A phenylalanine sits among the many charged side chains of a site built largely from β-strands on the target, a DUF6314 domain-containing protein from Frigoribacterium. The binder is a 63-residue minibinder.

Target sequence: MDTLALLLGRWRVERRVLDHRTGDETVFAGTAVVEEARSGSAPGATYVEDGELSRGEHRSPAGRRLTYHPRPDGALDVRFADGRRFVDLDLRSGAWEAHHPCAPDSYLVETEVVSPTSFVERWTVRGPAKSYDATTTYTRTP

Starting binder: MIIEYDNGKVIVTKDRIEVRKKKGSVKVFKDGDADVIAKNGYLYIESPDVVVRVKAKIYIIKR

This is the structural model for those sequences.
């Protein structure tokens, strides 16, 4: 299945972030929408998530934005909202591993397709001022 | 950067955005620098990858 075609649509998002420096766990719960969009003349998509961060009783609205840009080799180039490259992504075989070299920080992501309606994303992030793991479960919604 | 507002403060470092209120705090990690946009009674703290918003009537931004 084409990676962009798999991602298009609406998703329920739950992310759990474990901060290894403090032992804190923060949860994000919300929705994400992946919609076709053009970046200049080239086809692609936008990823927009919106929801709430929580820890204990404390809640705060939050969101995230990325853009997806198909490459000739069939993978997606994933970029930040400001256009900088983040990671690549290719889910045609059901799993993908990528890294974002952002010295002094190291970002590793492992993505696994669980079913046509569910995938899981696991981030391992290490640097001088951050050390955390994040697991995000995406479940397609109508 | 530190934003003091009528219900708490927001601490923005190179690596994270943290919202502190009387009852406690929550944080999110980010990649890149954040800007602050005031709109419709909210402050939007936006980095390239993350947006956090707080409802703020009165605030001071300390860069």
């Amino acid at each position: 299945m084409d990676t962009l075609a798999l991602l298009l649509g609406r998703w329920r998002v739950e992310r759990r972030v474990l901060d290894h420096r403090t032992g804190d766990e923060t949860v994000f719960a919300g929705t994400a929408v992946v919609e076709e969009a053009r970046s200049g003349s080239a086809p692609g998509a936008t990823y927009v998530e919106d929801g709430e961060l929580s820890r204990g009783e404390h809640r705060s609205p939050a969101g995230r934005r990325l853009t997806y840009h198909p490459r000739p080799d069939g993978a997606l180039d994933v970029r930040f909202a400001d256009g900088r490259r983040f990671v690549d992504l290719d889910l045609r075989s059901g799993a993908w591993e990528a890294h974002h070299p952002c010295a002094p920080d190291s970002y590793l992501v492992e993505t696994e397709v669980v079913s046509p309606t569910s995938f899981v994303e696991r981030w391992t992030v290490r640097g001088p001022a951050k050390s955390y793991d994040a697991t995000t479960t995406y479940t397609r919604t109508p | 950067m530190i934003i003091e507002y009528d219900n708490g403060k927001v601490i923005v470092t190179k690596d994270r955005i943290e919202v502190r209120k009387k009852k406690g705090s929550v944080k999110v990690f980010k990649d890149g620098d954040a800007d602050v946009i005031a709109k419709n009674g909210y402050l939007y703290i936006e980095s390239p990858d993350v947006v956090v918003r707080v409802k703020a009537k009165i605030y001071i931004i300390k860069r």

Every structure here is a prediction, and every effect on binding is computed from it rather than measured. Each variant adds mutations to the reference, the best binder so far, and is compared with it.

## Variant 1: positions 14, 50 and 51

With K14R, V50S and V51M, the design is expected to be a much weaker binder. No reliable pose emerges. In the reference, loop residue Lys14 and strand residue Val50 only graze the target, while Val51 forms a backbone hydrogen bond with target Gly63. Valine favors β-strands, so replacing two in a row may loosen this pairing.

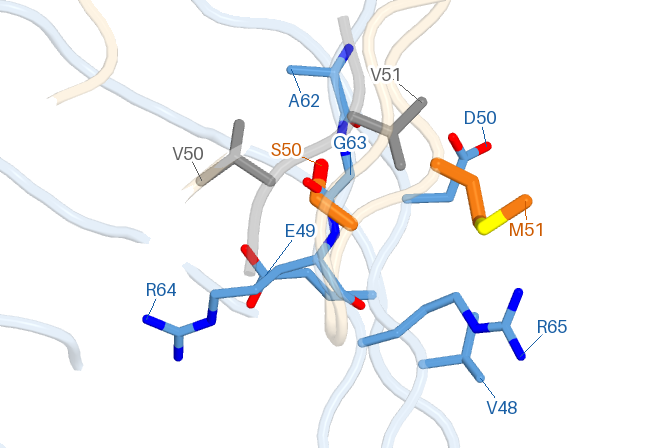
V51M and V50S overlaid on the reference pose near target Asp50, Gly63 and Arg64, with old side chains gray, new ones orange and target residues blue. Only one of the repeated predictions is pictured each time, with dashes for its possible hydrogen bonds; the text goes by what most predictions agree on, which may be fewer bonds.

## Variant 2: positions 26 and 29

The predicted effect of V26T with F29Y is strongly negative. Both positions lie on one binder strand, where Val26 rests against target Leu53, Ser54 and His58, and Phe29 against target Val17, Asp19, Lys130 and Tyr132. Each mutation adds a hydroxyl, which is costly to bury without a partner, but the complex is too uncertain to show whether either is at fault.

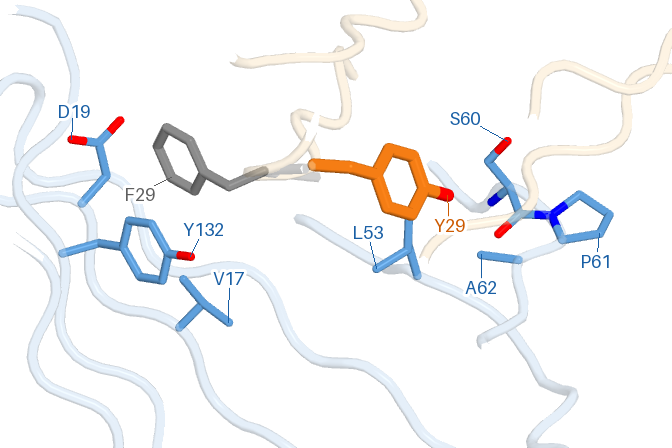
F29Y overlaid on the reference pose near target Val17, Asp19 and Tyr132.

## Variant 3: positions 51 and 53

V51T and R53L are expected to give a far weaker binder. In the reference, these positions pair through their backbones with target Gly63 and Pro61, and Arg53 adds a salt bridge to target Asp50. Leucine cannot form that bridge, which may be why the variant finds no dependable placement.

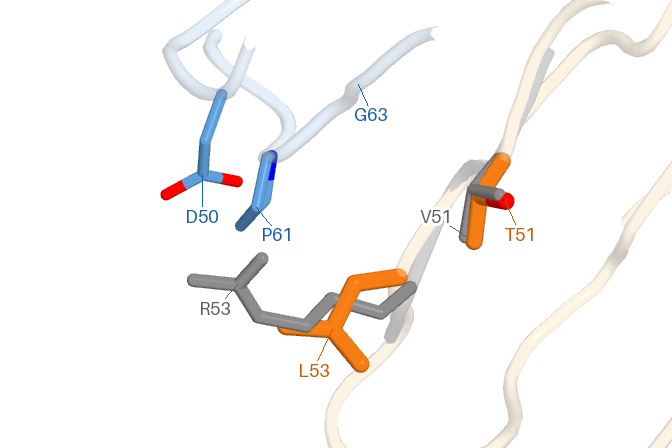
R53L and V51T laid onto the reference pose beside target Asp50, Pro61 and Gly63.

## Variant 4: positions 26, 29 and 53

Combining V26T, F29Y and R53K has a large negative predicted effect. As in variant 2, the pose is unresolved. Lysine keeps the charge facing target Asp50, though with less reach than arginine. Since the other two mutations already fare badly together, this says little about Lys53.

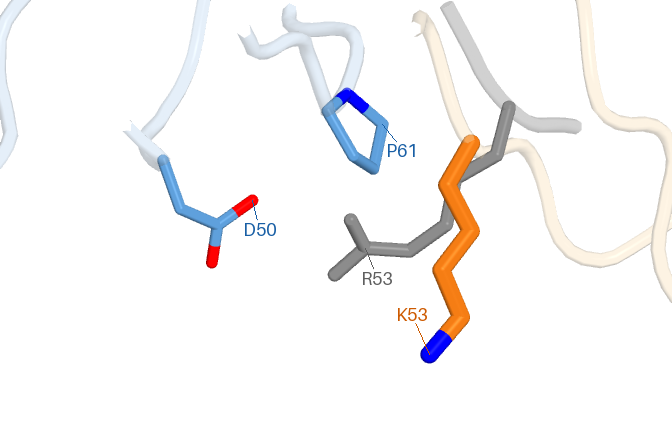
R53K superimposed on the reference pose near target Asp50 and Pro61.

## Variant 5: positions 26 and 48

The variant carrying V26S and P48I is expected to be a much weaker binder. It cannot be placed with confidence. Serine offers target Leu53 less nonpolar surface than valine does. Isoleucine removes the proline ring from a binder loop that lies against target Phe80 and Asp82, perhaps changing its shape.

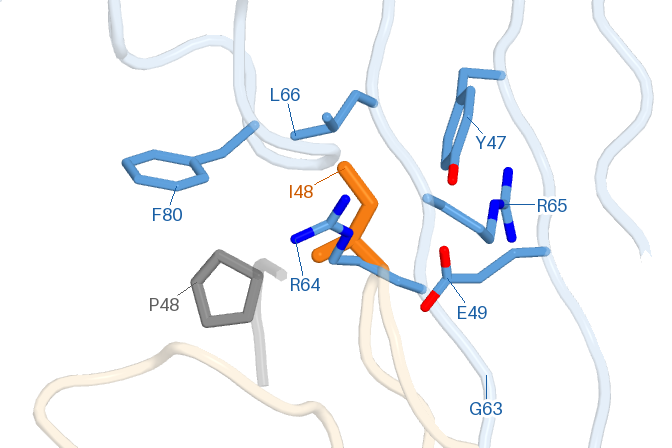
P48I overlaid on the reference pose near target Arg64, Arg65 and Phe80.

## Variant 6: positions 25 and 53

For S25H with R53K, the predicted effect is negative. The binder's Ser25 hydrogen-bonds to target Arg55 through both backbone and side chain. A bulkier histidine may fit poorly there, and lysine may hold target Asp50 less well, but no trustworthy pose is available to test either idea.

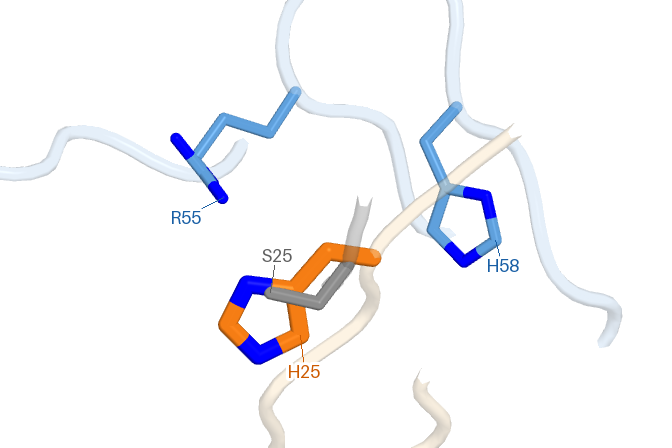
S25H laid onto the reference pose beside target Arg55 and His58.

## Variant 7: positions 15, 24 and 29

D15Q, G24Q and F29M have a strongly negative predicted effect, leaving the start as the reference. The new contacts are uncertain. The binder gives up the charge that pairs Asp15 with target Lys130, a flexible loop glycine near target His58, and the aromatic ring against target Tyr132. Any of these losses could matter.

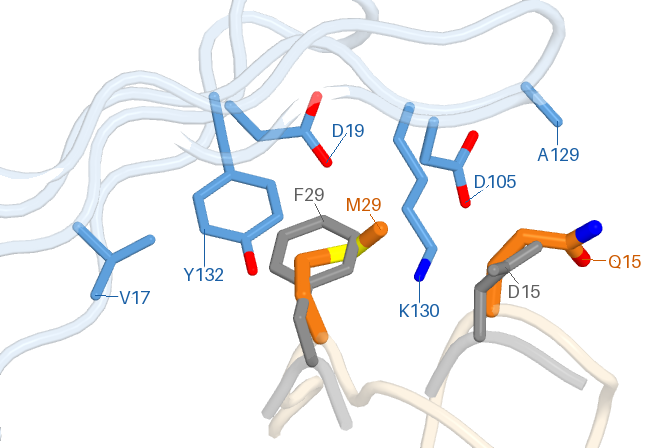
F29M and D15Q with target Asp19, Asp105, Lys130 and Tyr132.

## Variant 8: positions 42 and 51

With Y42W and V51T, the design is expected to be a stronger binder, and it becomes the reference. The binder's Tyr42 has no lasting contact, whereas the larger Trp42 just reaches target Pro61. Thr51, β-branched like valine, keeps the backbone bond to target Gly63. Binder Pro48 loses its backbone bond to target Ala81. These small shifts do not clearly explain the gain, but the tolerance of Thr51 here points to R53L as the likelier problem in variant 3.

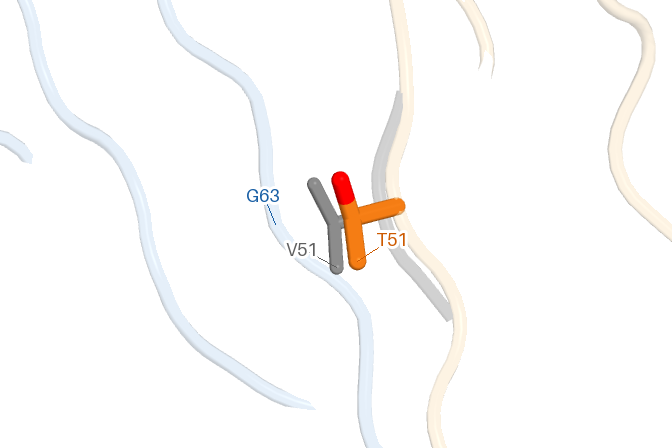
V51T beside target Gly63.

## Variant 9: positions 16, 29 and 52

The predicted effect of R16A, F29Y and V52I is positive, and all three are carried forward. Tyr29 keeps its ring against target Lys130 and Tyr132 and adds a hydrogen bond to target Asp19. Ile52, one carbon larger than valine, settles against target Leu53, which Val52 only brushes. Position 16 has no steady contact before or after.

Elsewhere, binder Lys21 gains a hydrogen bond to the backbone of target Arg59 and binder Lys23 meets target Glu57, while binder Val26 leaves target Leu53. F29Y also appears in variants 2 and 4, so their losses may owe more to V26T or to the different background.

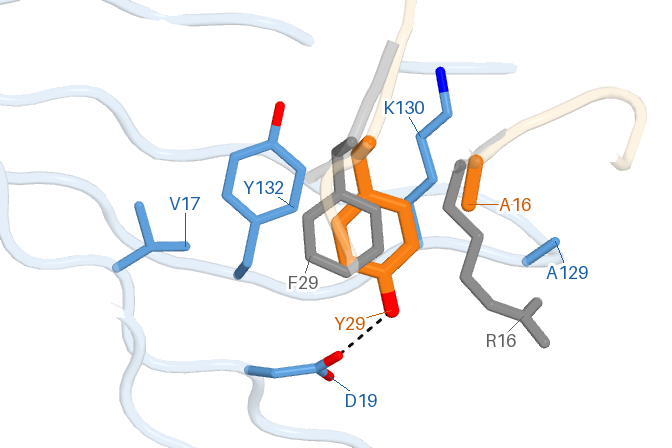
F29Y and R16A with target Asp19, Lys130 and Tyr132.

## Variant 10: positions 24, 29 and 50

G24K, Y29F and V50I are expected to make a much weaker binder. Phe29 keeps the ring contacts but loses the hydrogen bond to target Asp19. Lys24 lies against target Glu57 and His58, without the backbone bond that glycine makes to the latter. Ile50, like valine, hardly meets the target. The two missing hydrogen bonds are plausible causes, though their shares cannot be separated.

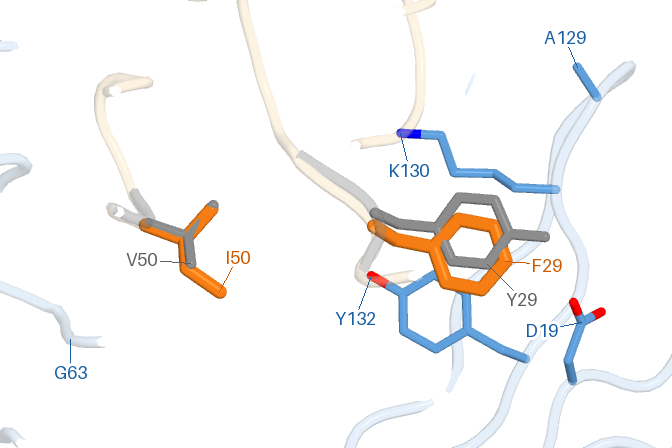
Y29F and V50I with target Asp19, Gly63, Lys130 and Tyr132.

## Variant 11: positions 15 and 51

D15G with T51V has a large negative predicted effect. Gly15 loses the salt bridge and most of the contact with target Lys130. Val51 still pairs with target Gly63, but neighboring binder Ile52 shifts from target Leu53 to Ala62. The lost bridge, a looser loop or the shifted packing could each contribute.

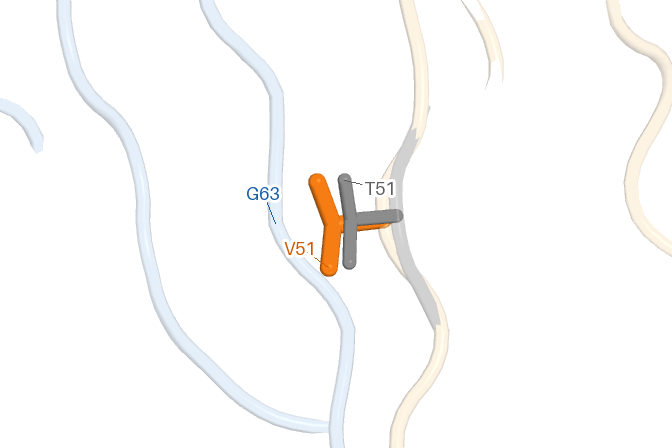
T51V next to target Gly63.

## Variant 12: positions 21, 26 and 53

A weaker binder is expected from K21D, V26T and R53F. Asp21 loses the hydrogen bond to target Arg59 and puts a negative charge in a loop near target Glu57. Phe53 keeps the backbone pairing with target Pro61 but forfeits the salt bridge to target Asp50. Thr26 gains a hydrogen bond to target His58, apparently too little to compensate.

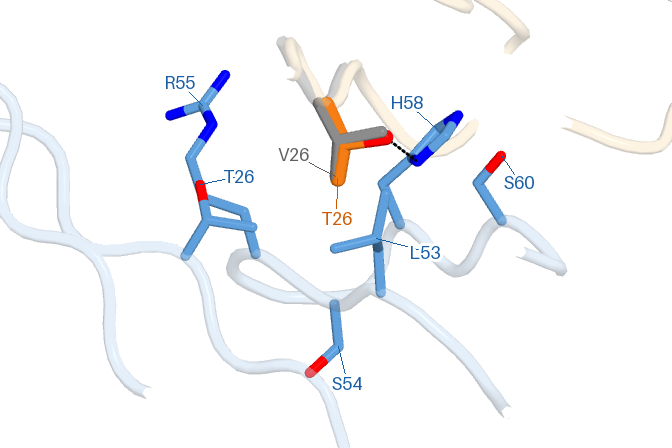
V26T among target Leu53, Ser54, Arg55 and His58.

## Variant 13: positions 15, 30 and 50

The predicted effect of D15I, K30I and V50S is negative. Ile30 preserves the backbone bond to target Lys130, and Ser50 stays peripheral. Ile15 touches target Ala129 and Lys130 and removes a like-charge approach to target Asp105, but it also removes the salt bridge. That bridge may be worth more than the repulsion costs.

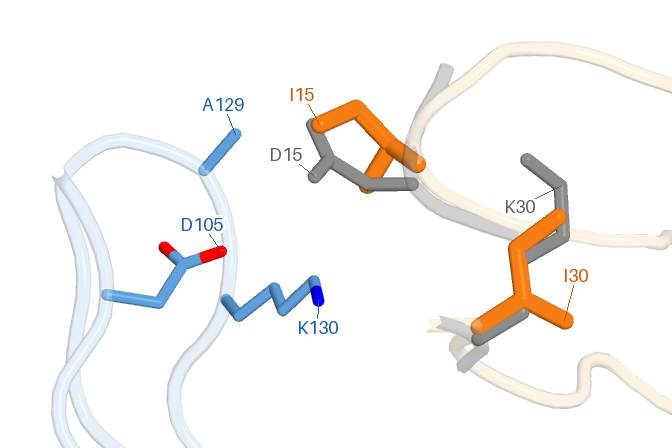
D15I and K30I with target Asp105, Ala129 and Lys130.

## Variant 14: positions 24, 31 and 49

With the loop mutations G24Y, D31S and D49T, the design is expected to be a weaker binder. Asp31 rests on target Phe80, pairs with target Arg84 and hydrogen-bonds to target His100; the shorter, neutral serine does none of this. Tyr24 trades the backbone bond to target His58 for packing, much as Lys24 does. Thr49 retains the contact with target Phe80, making the other two mutations likelier causes.

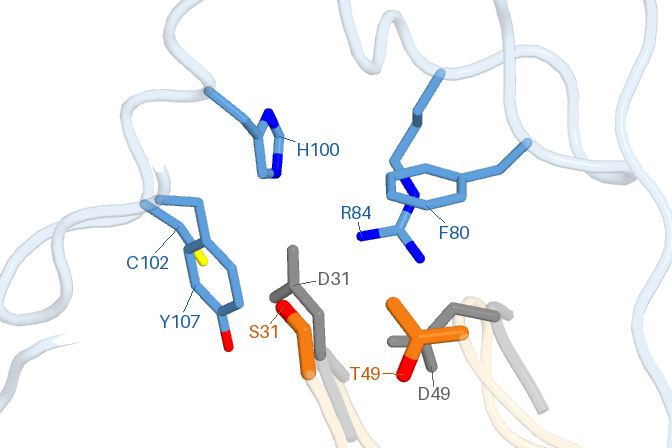
D31S and D49T with target Phe80, Arg84 and His100.

## Variant 15: positions 28 and 30

For V28N with K30R, the predicted effect is strongly negative. No convincing complex forms. Asparagine puts a polar amide where Val28 meets target Leu53, a poor match for a hydrocarbon side chain. Lys30 bonds to target Lys130 through its backbone, which arginine could also do, so V28N is the more likely cause.

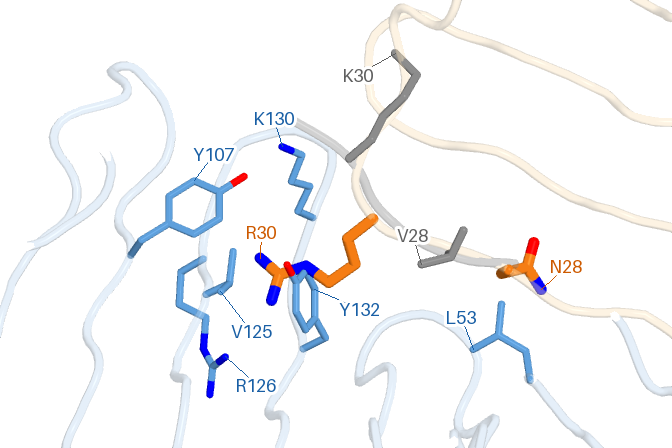
K30R and V28N overlaid on the reference pose near target Leu53, Lys130 and Tyr132.

## Variant 16: positions 25 and 58

S25T and I58R are expected to give a stronger binder, and both are kept. Thr25 maintains the backbone bond to target Arg55, and binder position 58 has no steady contact in either form. Binder Val26 returns to target Leu53, while binder Asp31 loses its salt bridge with target Arg84. Threonine may steady the strand, but the contacts do not settle which mutation helps.

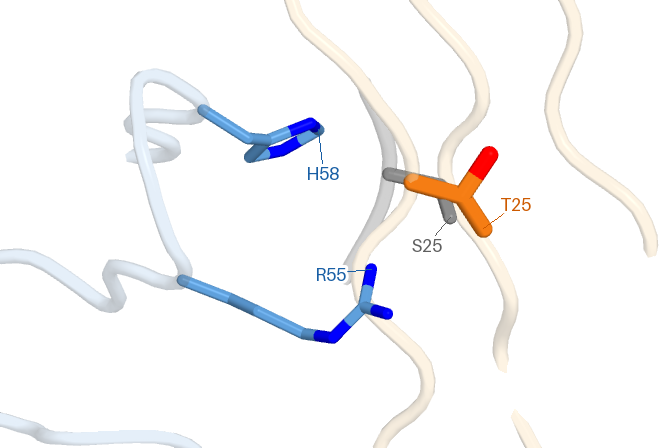
S25T beside target Arg55 and His58.

## What the target wants

Variant 16 is the best design overall and is expected to be a far stronger binder than the start. It carries R16A, S25T, F29Y, Y42W, V51T, V52I and I58R.

Final binder: MIIEYDNGKVIVTKDAIEVRKKKGTVKVYKDGDADVIAKNGWLYIESPDVTIRVKAKRYIIKR

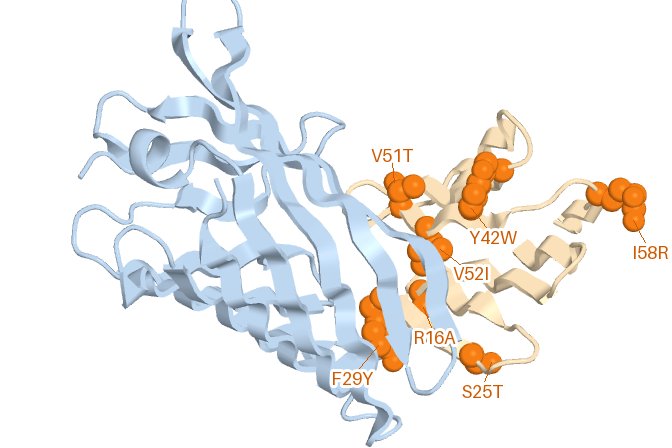
The final complex, with the target pale blue, the binder pale orange and side chains that differ from the start as orange spheres.

Because every variant combines mutations, preferences at single positions are inferences. The predictions favor two binder strands rich in β-branched residues, with Thr25 and Thr51 making backbone bonds to target Arg55 and Gly63, and nonpolar Val26, Val28 and Ile52 covering target Leu53. At binder position 29 they favor an aromatic ring with a hydroxyl for target Asp19, and at 42 a large ring that reaches target Pro61.

Around this core, they favor matched polar partners: binder Asp15 for target Lys130, Arg53 for target Asp50, Lys21 for the backbone of target Arg59, and Asp31 for target His100. Binder Asp31, Pro48 and Asp49 together cover target Phe80. The predictions disfavor variants that put polar side chains at binder positions 26 or 28, add bulk at Gly24, or replace Asp15, Asp31 or Arg53.